Antibody Fv substitutions against a putative monooxygenase

The site on this putative monooxygenase from Pseudomonadota is crowded with charge. Lysines and arginines lie among aspartate and glutamates across helix, strand and loop, with little hydrophobic surface beyond a leucine and some prolines. Water already solvates such a surface well, so a binder has to repay the cost of displacing it while keeping like charges apart. Every structure and every effect on binding described here comes from computation, and none from measurement.

Target sequence: MPKPHTVIVVLEARAGKEQALASGLKAVVKPSRSEDTCLEYRLHQNSDNPTQFVLYEQWESREKYQEQFTKLIL

Starting Fv: VH: QVQLVESGGGLIQPGGSLRLSCAASGFTLSRRAMSWVRQAPGKGLEWVSVITRDGNIYYADSVKGRFTISRDNSKNTLYLQMNSLRAEDTAVYYCARSIYDSTTFKYWGQGTLVTVSS VL: QSALTQPPSASGSPGQSVTISCTGTSSNNIGDKPVSWYQQHPGKAPKLMIYEDDYRLSGVPDRFSGSKSGNTASLTVSGLQAEDEADYYCSSSDDSGDSAVFGGGTKLTVL

The two are predicted to dock like this:
């Protein structure tokens, strides 16, 4: 049985682009959470520095994470 | 492909006991919140119990103290032990797998009928 | 006694739009909680159609849409088709997010 795979993505928007990055990231939260192999998917924005974002993700395996990442790019 | 197959339903007298089983395939049952949801004939859906992804257990007030949810990870199987059965427990019992949360049920079994009658 | 209030029935003719409401109570306010919608045909298990208020699952026709305003969620079925005739349930969570609650269900009839 493959081990759960945790991914922490740290992103920083260019100044003045915080809203655009936030909107793009929010748009993938619900689709990602609906995937059969997604165990957790949370978006956080630093309230003291709104250019900083963190995605906390957990997937059934590294391979399943990689498959999902490919879907999002394509 | 995710599948859930309930079994163990049947006819039982009031005060009796019954154990339902839900065999899961296509996913690891212990990594998901798993619930029992029942539907009395001609009635709506009623949530019964959950084991959350973190292993916490909750019950509807109507069954608390009488029903016990459990799982066997080696068999990938969820259980519902039903004791002190009453006529109002008559329903089709569904096993349901949540998405990432504990309360949104993406996959359902076909259900197993429990009839509690004198 | 359902925790969320739905009309017991709704109807429309093919090609029309129908909206089914789901209203929380003071003890089951849904304004800050996610709402899901299920379709159930006779003799079948429920099927999840929409979750987190407005997200349509893969394979669900885009004529199904969800929304929420205040303490009321809505499922709208546009371009109504015969196969849409079914029971529809809304669902949300308790305050902790651990226990599900259901509406009483709405029987949708296609005329």
């Amino acid at each position: 049985m493959p081990k759960p795979h945790t991914v922490i993505v740290v992103l920083e928007a260019r100044a003045g682009k915080e809203q655009a990055l936030a909107s793009g990231l929010k748009a993938v939260v619900k689709p990602s959470r609906s995937e059969d192999t997604c165990l957790e998917y949370r978006l956080h924005q630093n309230s003291d520095n709104p250019t900083q974002f963190v995605l906390y993700e957990q997937w059934e395996s590294r391979e399943k994470y990689q498959e999902q990442f490919t879907k999002l790019i394509l | 492909q995710v599948q859930l197959v309930e079994s163990g339903g049947g006819l039982i007298q009031p005060g009796g006991s019954l154990r339902l089983s839900c065999a899961a395939s296509g996913f690891t049952l212990s990594r998901r919140a798993m619930s029992w949801v029942r539907q009395a004939p001609g009635k709506g859906l009623e949530w019964v119990s959950v084991i959350t992804r973190d292993g916490n257990i909750y019950y509807a007030d109507s069954v608390k103290g009488r029903f016990t949810i459990s799982r066997d990870n080696s068999k990938n199987t969820l259980y519902l032990q039903m004791n002190s059965l009453r006529a109002e427990d008559t329903a089709v019992y569904y096993c349901a797998r949540s998405i990432y949360d504990s309360t949104t049920f993406k996959y359902w079994g076909q259900g197993t009928l429990v009839t509690v009658s004198s | 006694q359902s925790a969320l209030t739905q009309p017991p029935s709704a109807s429309g003719s093919p090609g029309q739009s129908v909206t089914i409401s789901c209203t929380g109570t003071s003890s089951n306010n849904i304004g800050d909680k996610p709402v899901s919608w299920y379709q159930q045909h006779p003799g079948k298990a429920p099927k999840l159609m929409i979750y987190e208020d407005d997200y349509r699952l893969s394979g669900v026709p885009d004529r199904f849409s969800g929304s929420k305003s205040g303490n009321t969620a809505s499922l709208t079925v546009s371009g109504l088709q015969a196969e849409d005739e079914a029971d529809y349930y809304c669902s949300s969570s308790d305050d902790s997010g651990d226990s599900a609650v259901f509406g009483g269900g709405t029987k949708l009839t296609v005329l």

Residues are numbered sequentially along each chain, without an antibody numbering scheme. Binder residues are marked heavy or light. Each variant is made from the template, the best design at that point, and is compared with it.

Variant 1. Heavy R31K with heavy Y100H ranks lower than the starting design. In the template, heavy R31 in CDR-H1 forms a salt bridge with target E60, hydrogen bonds to the backbone of target P2 and E60, and rests against target P4 and L39. Heavy Y100 in CDR-H3 lies against target R33 and hydrogen bonds to it. The variant has no reliable bound structure. Lysine keeps the charge but lacks arginine's flat array of donors, and histidine is shorter than tyrosine, so either could be responsible. Neither is kept.

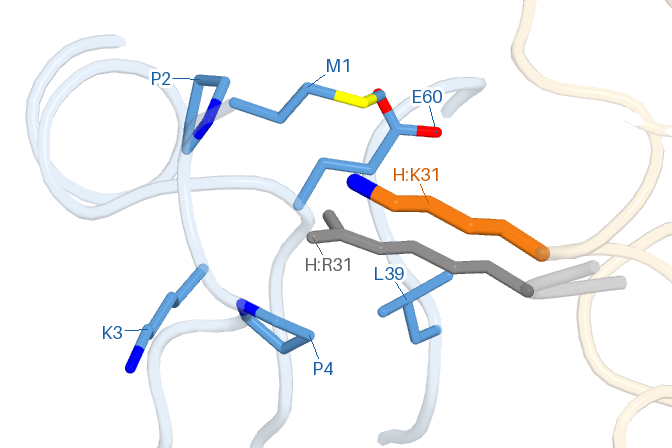
Heavy R31K, with the old side chain in gray, the new one in orange, and target residues including P2, P4, L39 and E60 in blue. The close-ups each come from a single predicted structure, whose polar contacts are dashed; some don't hold up in repeat predictions, and the text doesn't count them.

Variant 2. Heavy R31K, R97Y and Y100F together have a large negative predicted effect. Besides the change at heavy 31, this removes the charge that pairs heavy R97 in CDR-H3 with target D36, and the hydroxyl that probably links heavy Y100 to target R33. Accumulated polar losses are a plausible cause, although the complex is too uncertain to show them. The template stays as it is.

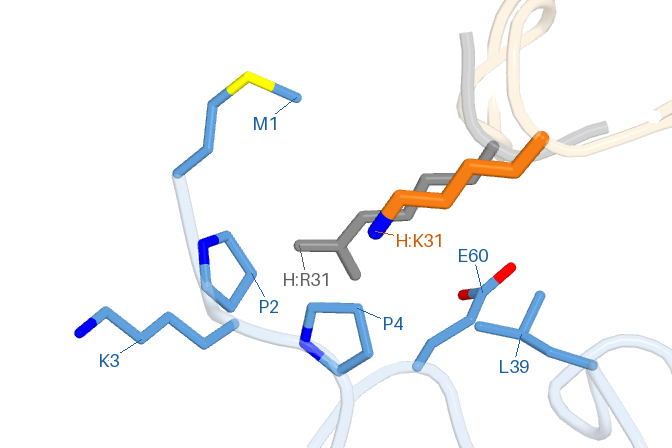
Heavy R31K beside target residues M1 to P4, L39 and E60.

Variant 3. With heavy Y107R and light Y55K, computed binding goes down. Heavy Y107 in CDR-H3 covers target D36 and hydrogen bonds to it, while light Y55 in CDR-L2 sits against helix residues K30 and P31 of the target. Both rings give way to flexible cations, whose contacts cannot be assigned with confidence. Lost ring packing may matter, as may repulsion between light K55 and target K30. Both substitutions are dropped.

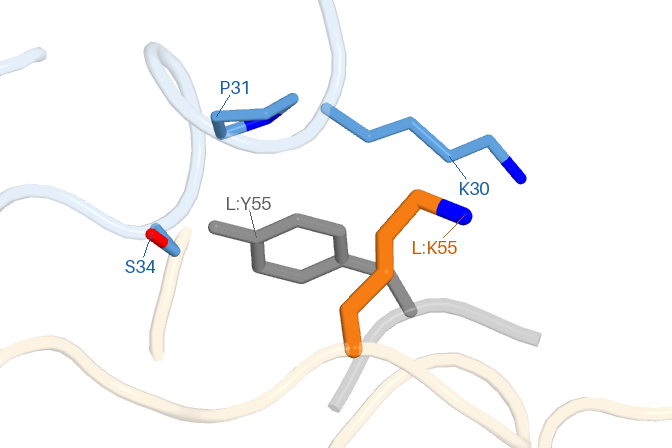
Light Y55K with target K30, P31 and S34.

Variant 4. Combining heavy R32K, Y100W and K106V makes the modelled interaction much weaker. Heavy R32 in CDR-H1 hydrogen bonds to the backbone of target D36 and C38, touches target L39 and pairs with target E60. Heavy K106 in CDR-H3 bonds to the backbone of target S34 and pairs with target D36. Lysine is unlikely to span the arginine's network, and a valine side chain offers neither charge nor donor. With no dependable model of the complex, the loss cannot be divided among the three. The starting design remains the template.

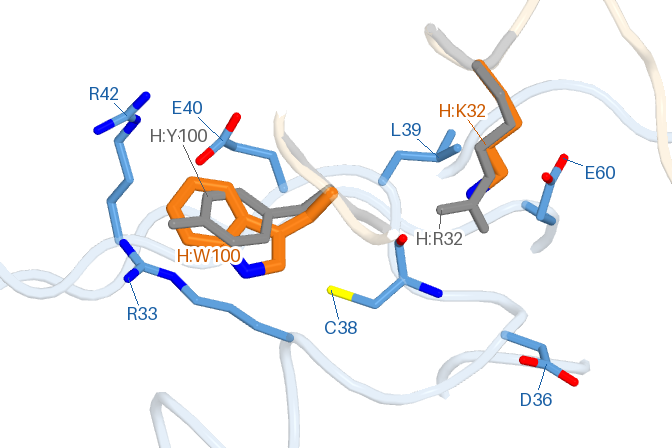
Heavy R32K and Y100W, laid onto the template's pose, with target residues including R33, D36, C38, L39 and E60.

Variant 5. Heavy R31W with light D94A ranks higher. Heavy W31 gives up the arginine's salt bridge and hydrogen bonds, and instead spreads over target P2, K3, P4, L39 and E60. Elsewhere, heavy T28 leaves target M1, and heavy R97 loses its salt bridge to target D36. A broad indole against prolines and leucine may be worth more than these polar contacts, which compete with water. Light 94 in CDR-L3 has no lasting contact before or after, so the tryptophan is the likelier cause, though it is not tested alone. Both substitutions enter the template.

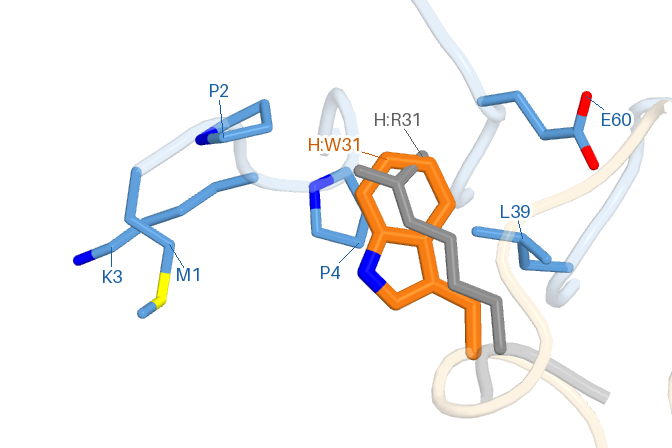
Heavy R31W with target M1, P2, K3, P4, L39 and E60.

Variant 6. Light I30L leaves computed binding about the same. This CDR-L1 position makes no consistent contact with the target as either isomer, which fits a neutral result. The template keeps its isoleucine.

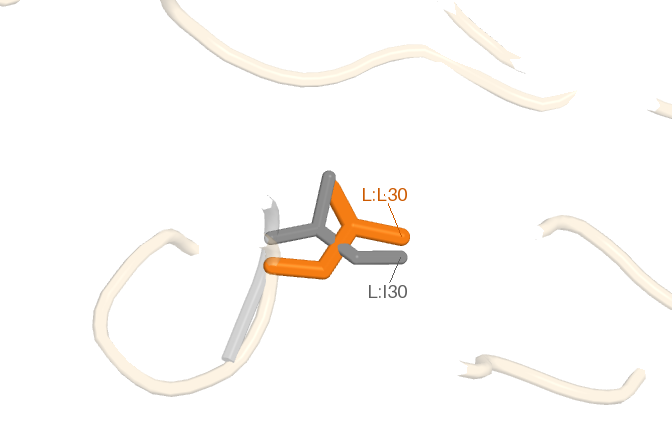
Light I30L, with no target residue near enough to draw.

Variant 7. Heavy W31D alone sends computed binding sharply down. The indole's packing from target P2 to P4 and across L39 and E60 is removed, and no trustworthy bound arrangement emerges. Aspartate is probably too small and too strongly hydrated for this patch, and its charge may repel target E60. Tryptophan stays.

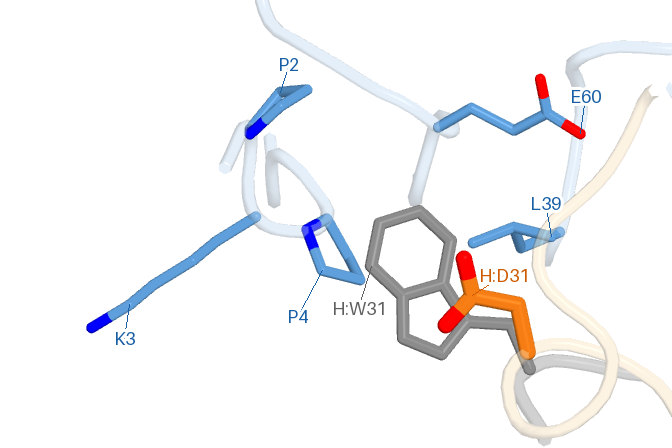
Heavy W31D with target P2, K3, P4, L39 and E60.

Variant 8. For heavy Y100W, D101E and Y107W, all in CDR-H3, the predicted effect is positive. Heavy W100 still lies against target R33 but no longer hydrogen bonds to it, and it now touches and hydrogen bonds to target E40. Heavy W107 preserves the tyrosine's packing and hydrogen bond at target D36 while extending over target S34 and E35. Indole seems to suit both places because it offers more surface and still carries a donor. Heavy E101 brings a negative charge near target E40, a possible liability where the aspartate had no regular contact.

The surrounding interface shifts too. Heavy V2 meets target D36, and heavy T28 hydrogen bonds to target E60. Heavy K106 loses its salt bridge to target D36, and light Y51 and E52 lose hydrogen bonds to target S34 and K30, respectively. All three substitutions are carried forward, and the credit belongs to the set. Heavy Y100W also appears in variant 4, which suggests that its companions caused that decline, although the templates differ.

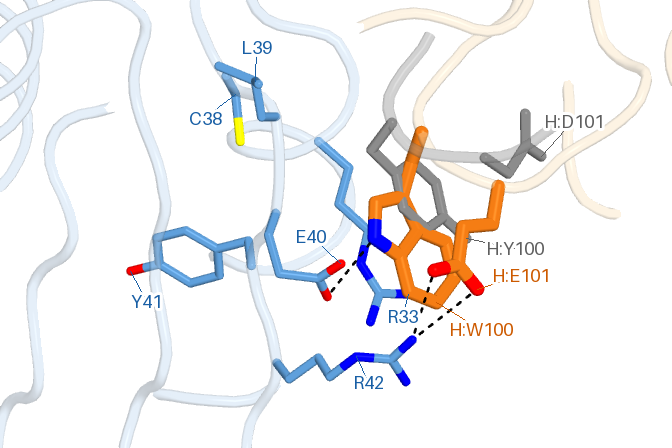
Heavy Y100W and D101E with target R33 and residues C38 to R42.

Variant 9. Heavy A33Y makes the modelled interaction stronger. Neither alanine nor tyrosine at this CDR-H1 position holds a contact with the target, so the contacts do not explain the gain. The larger side chain might support the neighbouring loop residues, but that is conjecture. The tyrosine joins the template.

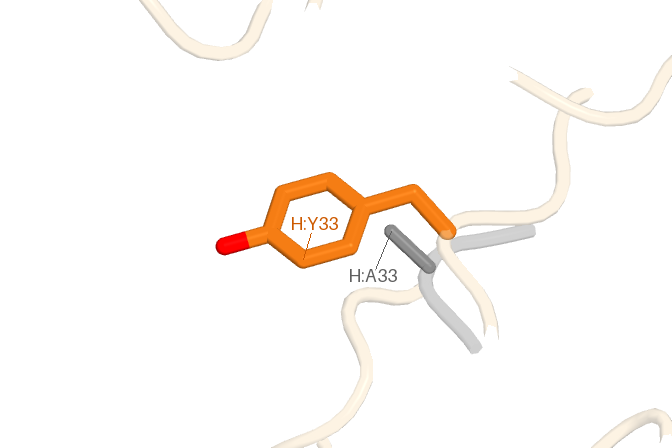
Heavy A33Y, with no target residue within drawing range.

Variant 10. Light I30L, now on the updated template, ranks about level with it. The position again stays out of the interface, and the intervening heavy-chain changes reveal no preference for leucine. It is not adopted.

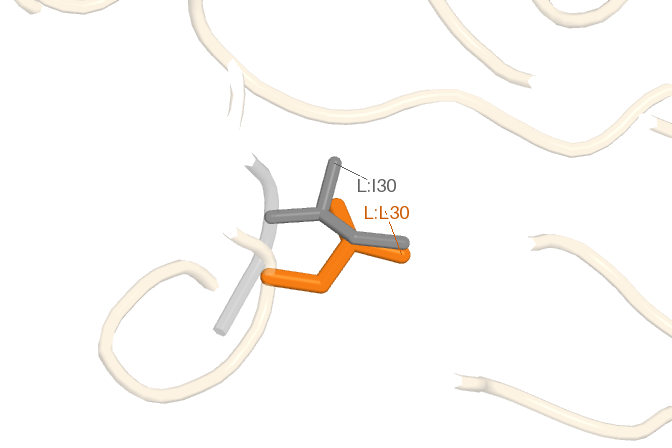
Light I30L, without any target residue close enough to show.

Variant 11. Heavy F27R with light L57A ranks far lower. Heavy F27 in CDR-H1 only grazes target D36 and E60, and light L57 in CDR-L2 just brushes target S34. Such marginal contacts do not account for the size of the drop, and the variant cannot be placed reliably on the target. One or both hydrophobic residues may help hold the binder's loops in shape. The template retains both.

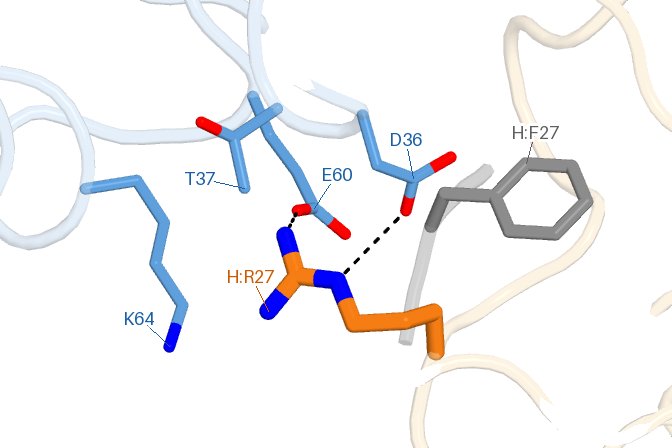
Heavy F27R with target D36, T37, E60 and K64.

Variant 12. The predicted effect of heavy R53M, I99K and W107H is strongly negative. In the template, heavy R53 in CDR-H2 hydrogen bonds to target Q58, heavy I99 in CDR-H3 leans on target R33 and S34, and heavy W107 covers target S34 to D36. The new geometry is uncertain, but each substitution has a plausible cost. Methionine lacks a side-chain donor, lysine puts positive charge near target R33, and histidine offers a much smaller ring. None is kept.

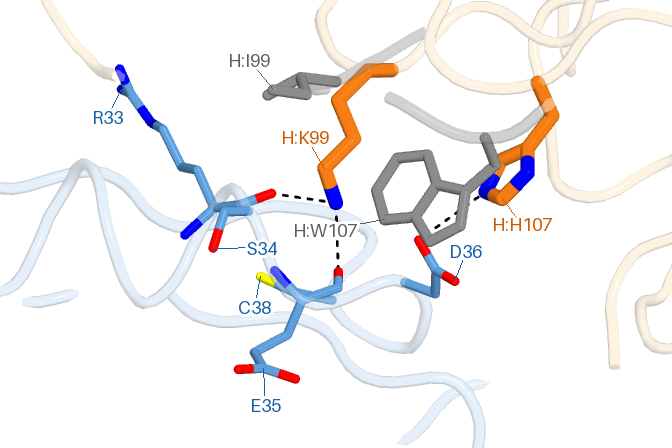
Heavy I99K and W107H with target R33, S34, E35, D36 and C38.

Variant 13. With heavy W107N alone, the modelled interaction gets much weaker. Asparagine still hydrogen bonds to target D36, but the packing across target S34, E35 and D36 disappears, as does the hydrogen bonding of heavy T28 to target E60. Heavy R97 and K106 regain their salt bridges to target D36, yet these do not compensate. The inference is that the ring's surface, and perhaps the way it seats the binder, supplies something a hydrogen bond alone cannot. Heavy W107 stays.

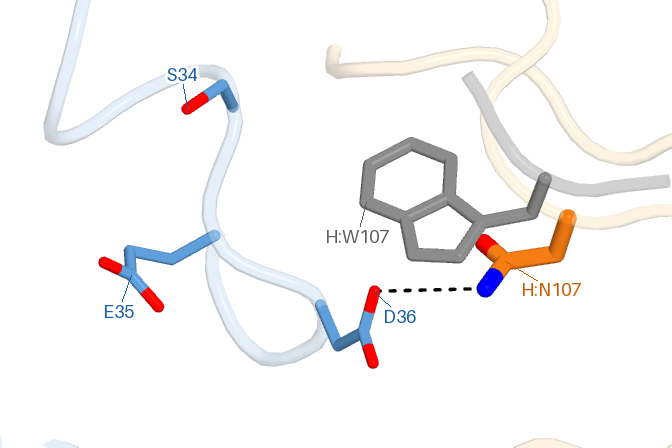
Heavy W107N with target S34, E35 and D36.

Variant 14. Heavy F27Y, T28S and R32F take computed binding down by a wide margin. Heavy F32 still touches target L39 but loses the salt bridge to target E60 and the hydrogen bonds to the backbone of target D36 and C38. Heavy S28 does not maintain threonine's bonds to target E60, which heavy Y27 only skims. Heavy W31 trades target K3 and E60 for Q58, while heavy R53 pairs with target E40 but also approaches the like-charged target R42. CDR-H1 appears to lose its hold on target E60, though no single substitution can be blamed. The template is unchanged.

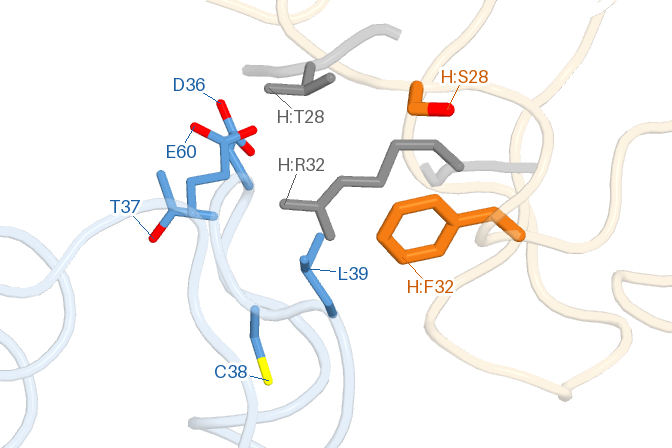
Heavy R32F and T28S with target D36, T37, C38, L39 and E60.

Variant 15. Heavy F27N, R53W and W107V together rank far lower. No credible bound structure is available. Valine is unlikely to cover target S34 to D36 as the indole does, in keeping with variant 13. Tryptophan at heavy 53 may also forfeit the bond to target Q58, and asparagine at heavy 27 may unsettle CDR-H1. All three are discarded.

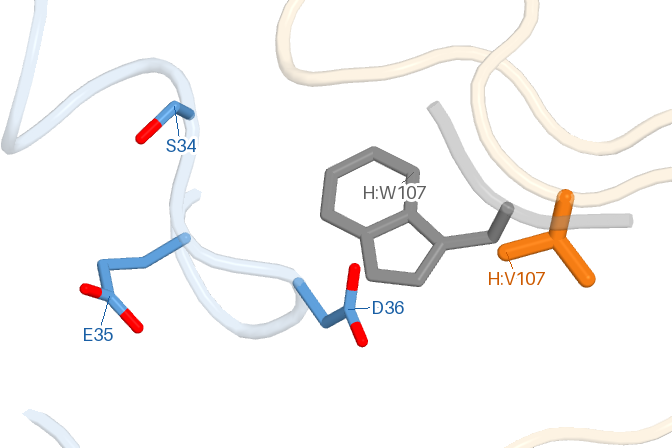
Heavy W107V beside target S34, E35 and D36.

The best design overall is variant 9, which carries heavy R31W, A33Y, Y100W, D101E and Y107W, plus light D94A. It ranks far higher than the start, and its interface is predicted with moderate confidence.

Final Fv: VH: QVQLVESGGGLIQPGGSLRLSCAASGFTLSWRYMSWVRQAPGKGLEWVSVITRDGNIYYADSVKGRFTISRDNSKNTLYLQMNSLRAEDTAVYYCARSIWESTTFKWWGQGTLVTVSS VL: QSALTQPPSASGSPGQSVTISCTGTSSNNIGDKPVSWYQQHPGKAPKLMIYEDDYRLSGVPDRFSGSKSGNTASLTVSGLQAEDEADYYCSSSADSGDSAVFGGGTKLTVL

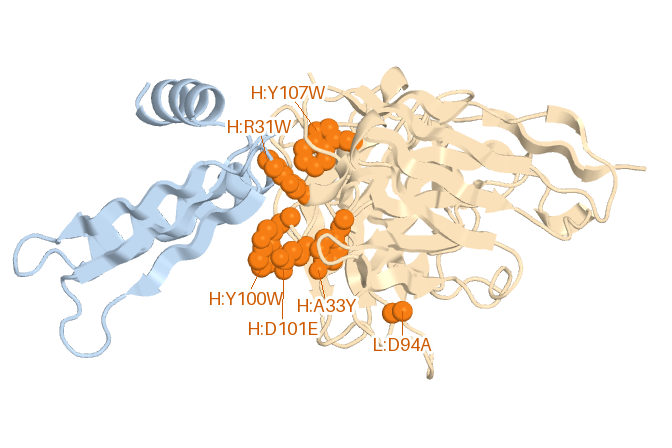
The whole final complex, with the target in pale blue, the binder in pale orange, and side chains that differ from the start as orange spheres.

Despite the charge on this site, the predictions favor broad aromatic side chains at heavy 31, over target K3, P4, L39 and E60, and at heavy 107, over target S34 to D36. Single substitutions support tryptophan at both, and also tyrosine at heavy 33, which has no direct contact. Tryptophan at heavy 100, against target R33 and E40, is favored only as part of a set, and heavy E101 and light A94 may simply be passengers.

Around these rings, the favored models keep arginine at heavy 32 for target E60 and the backbone of D36 and C38, threonine at heavy 28 for target E60, and arginine at heavy 53 for target Q58. Heavy I99 and K106 meet target S34, while light Y51, E52 and Y55 gather around target K30. Support for these comes from modelled contacts and combined substitutions, so it is less direct.

The predictions argue against small polar replacements for the tryptophans at heavy 31 and 107, even when salt bridges form elsewhere. More tentatively, they disfavor new cations near target K30 or R33, the loss of arginine at heavy 32, and polar replacements for heavy F27, however little of the target it touches.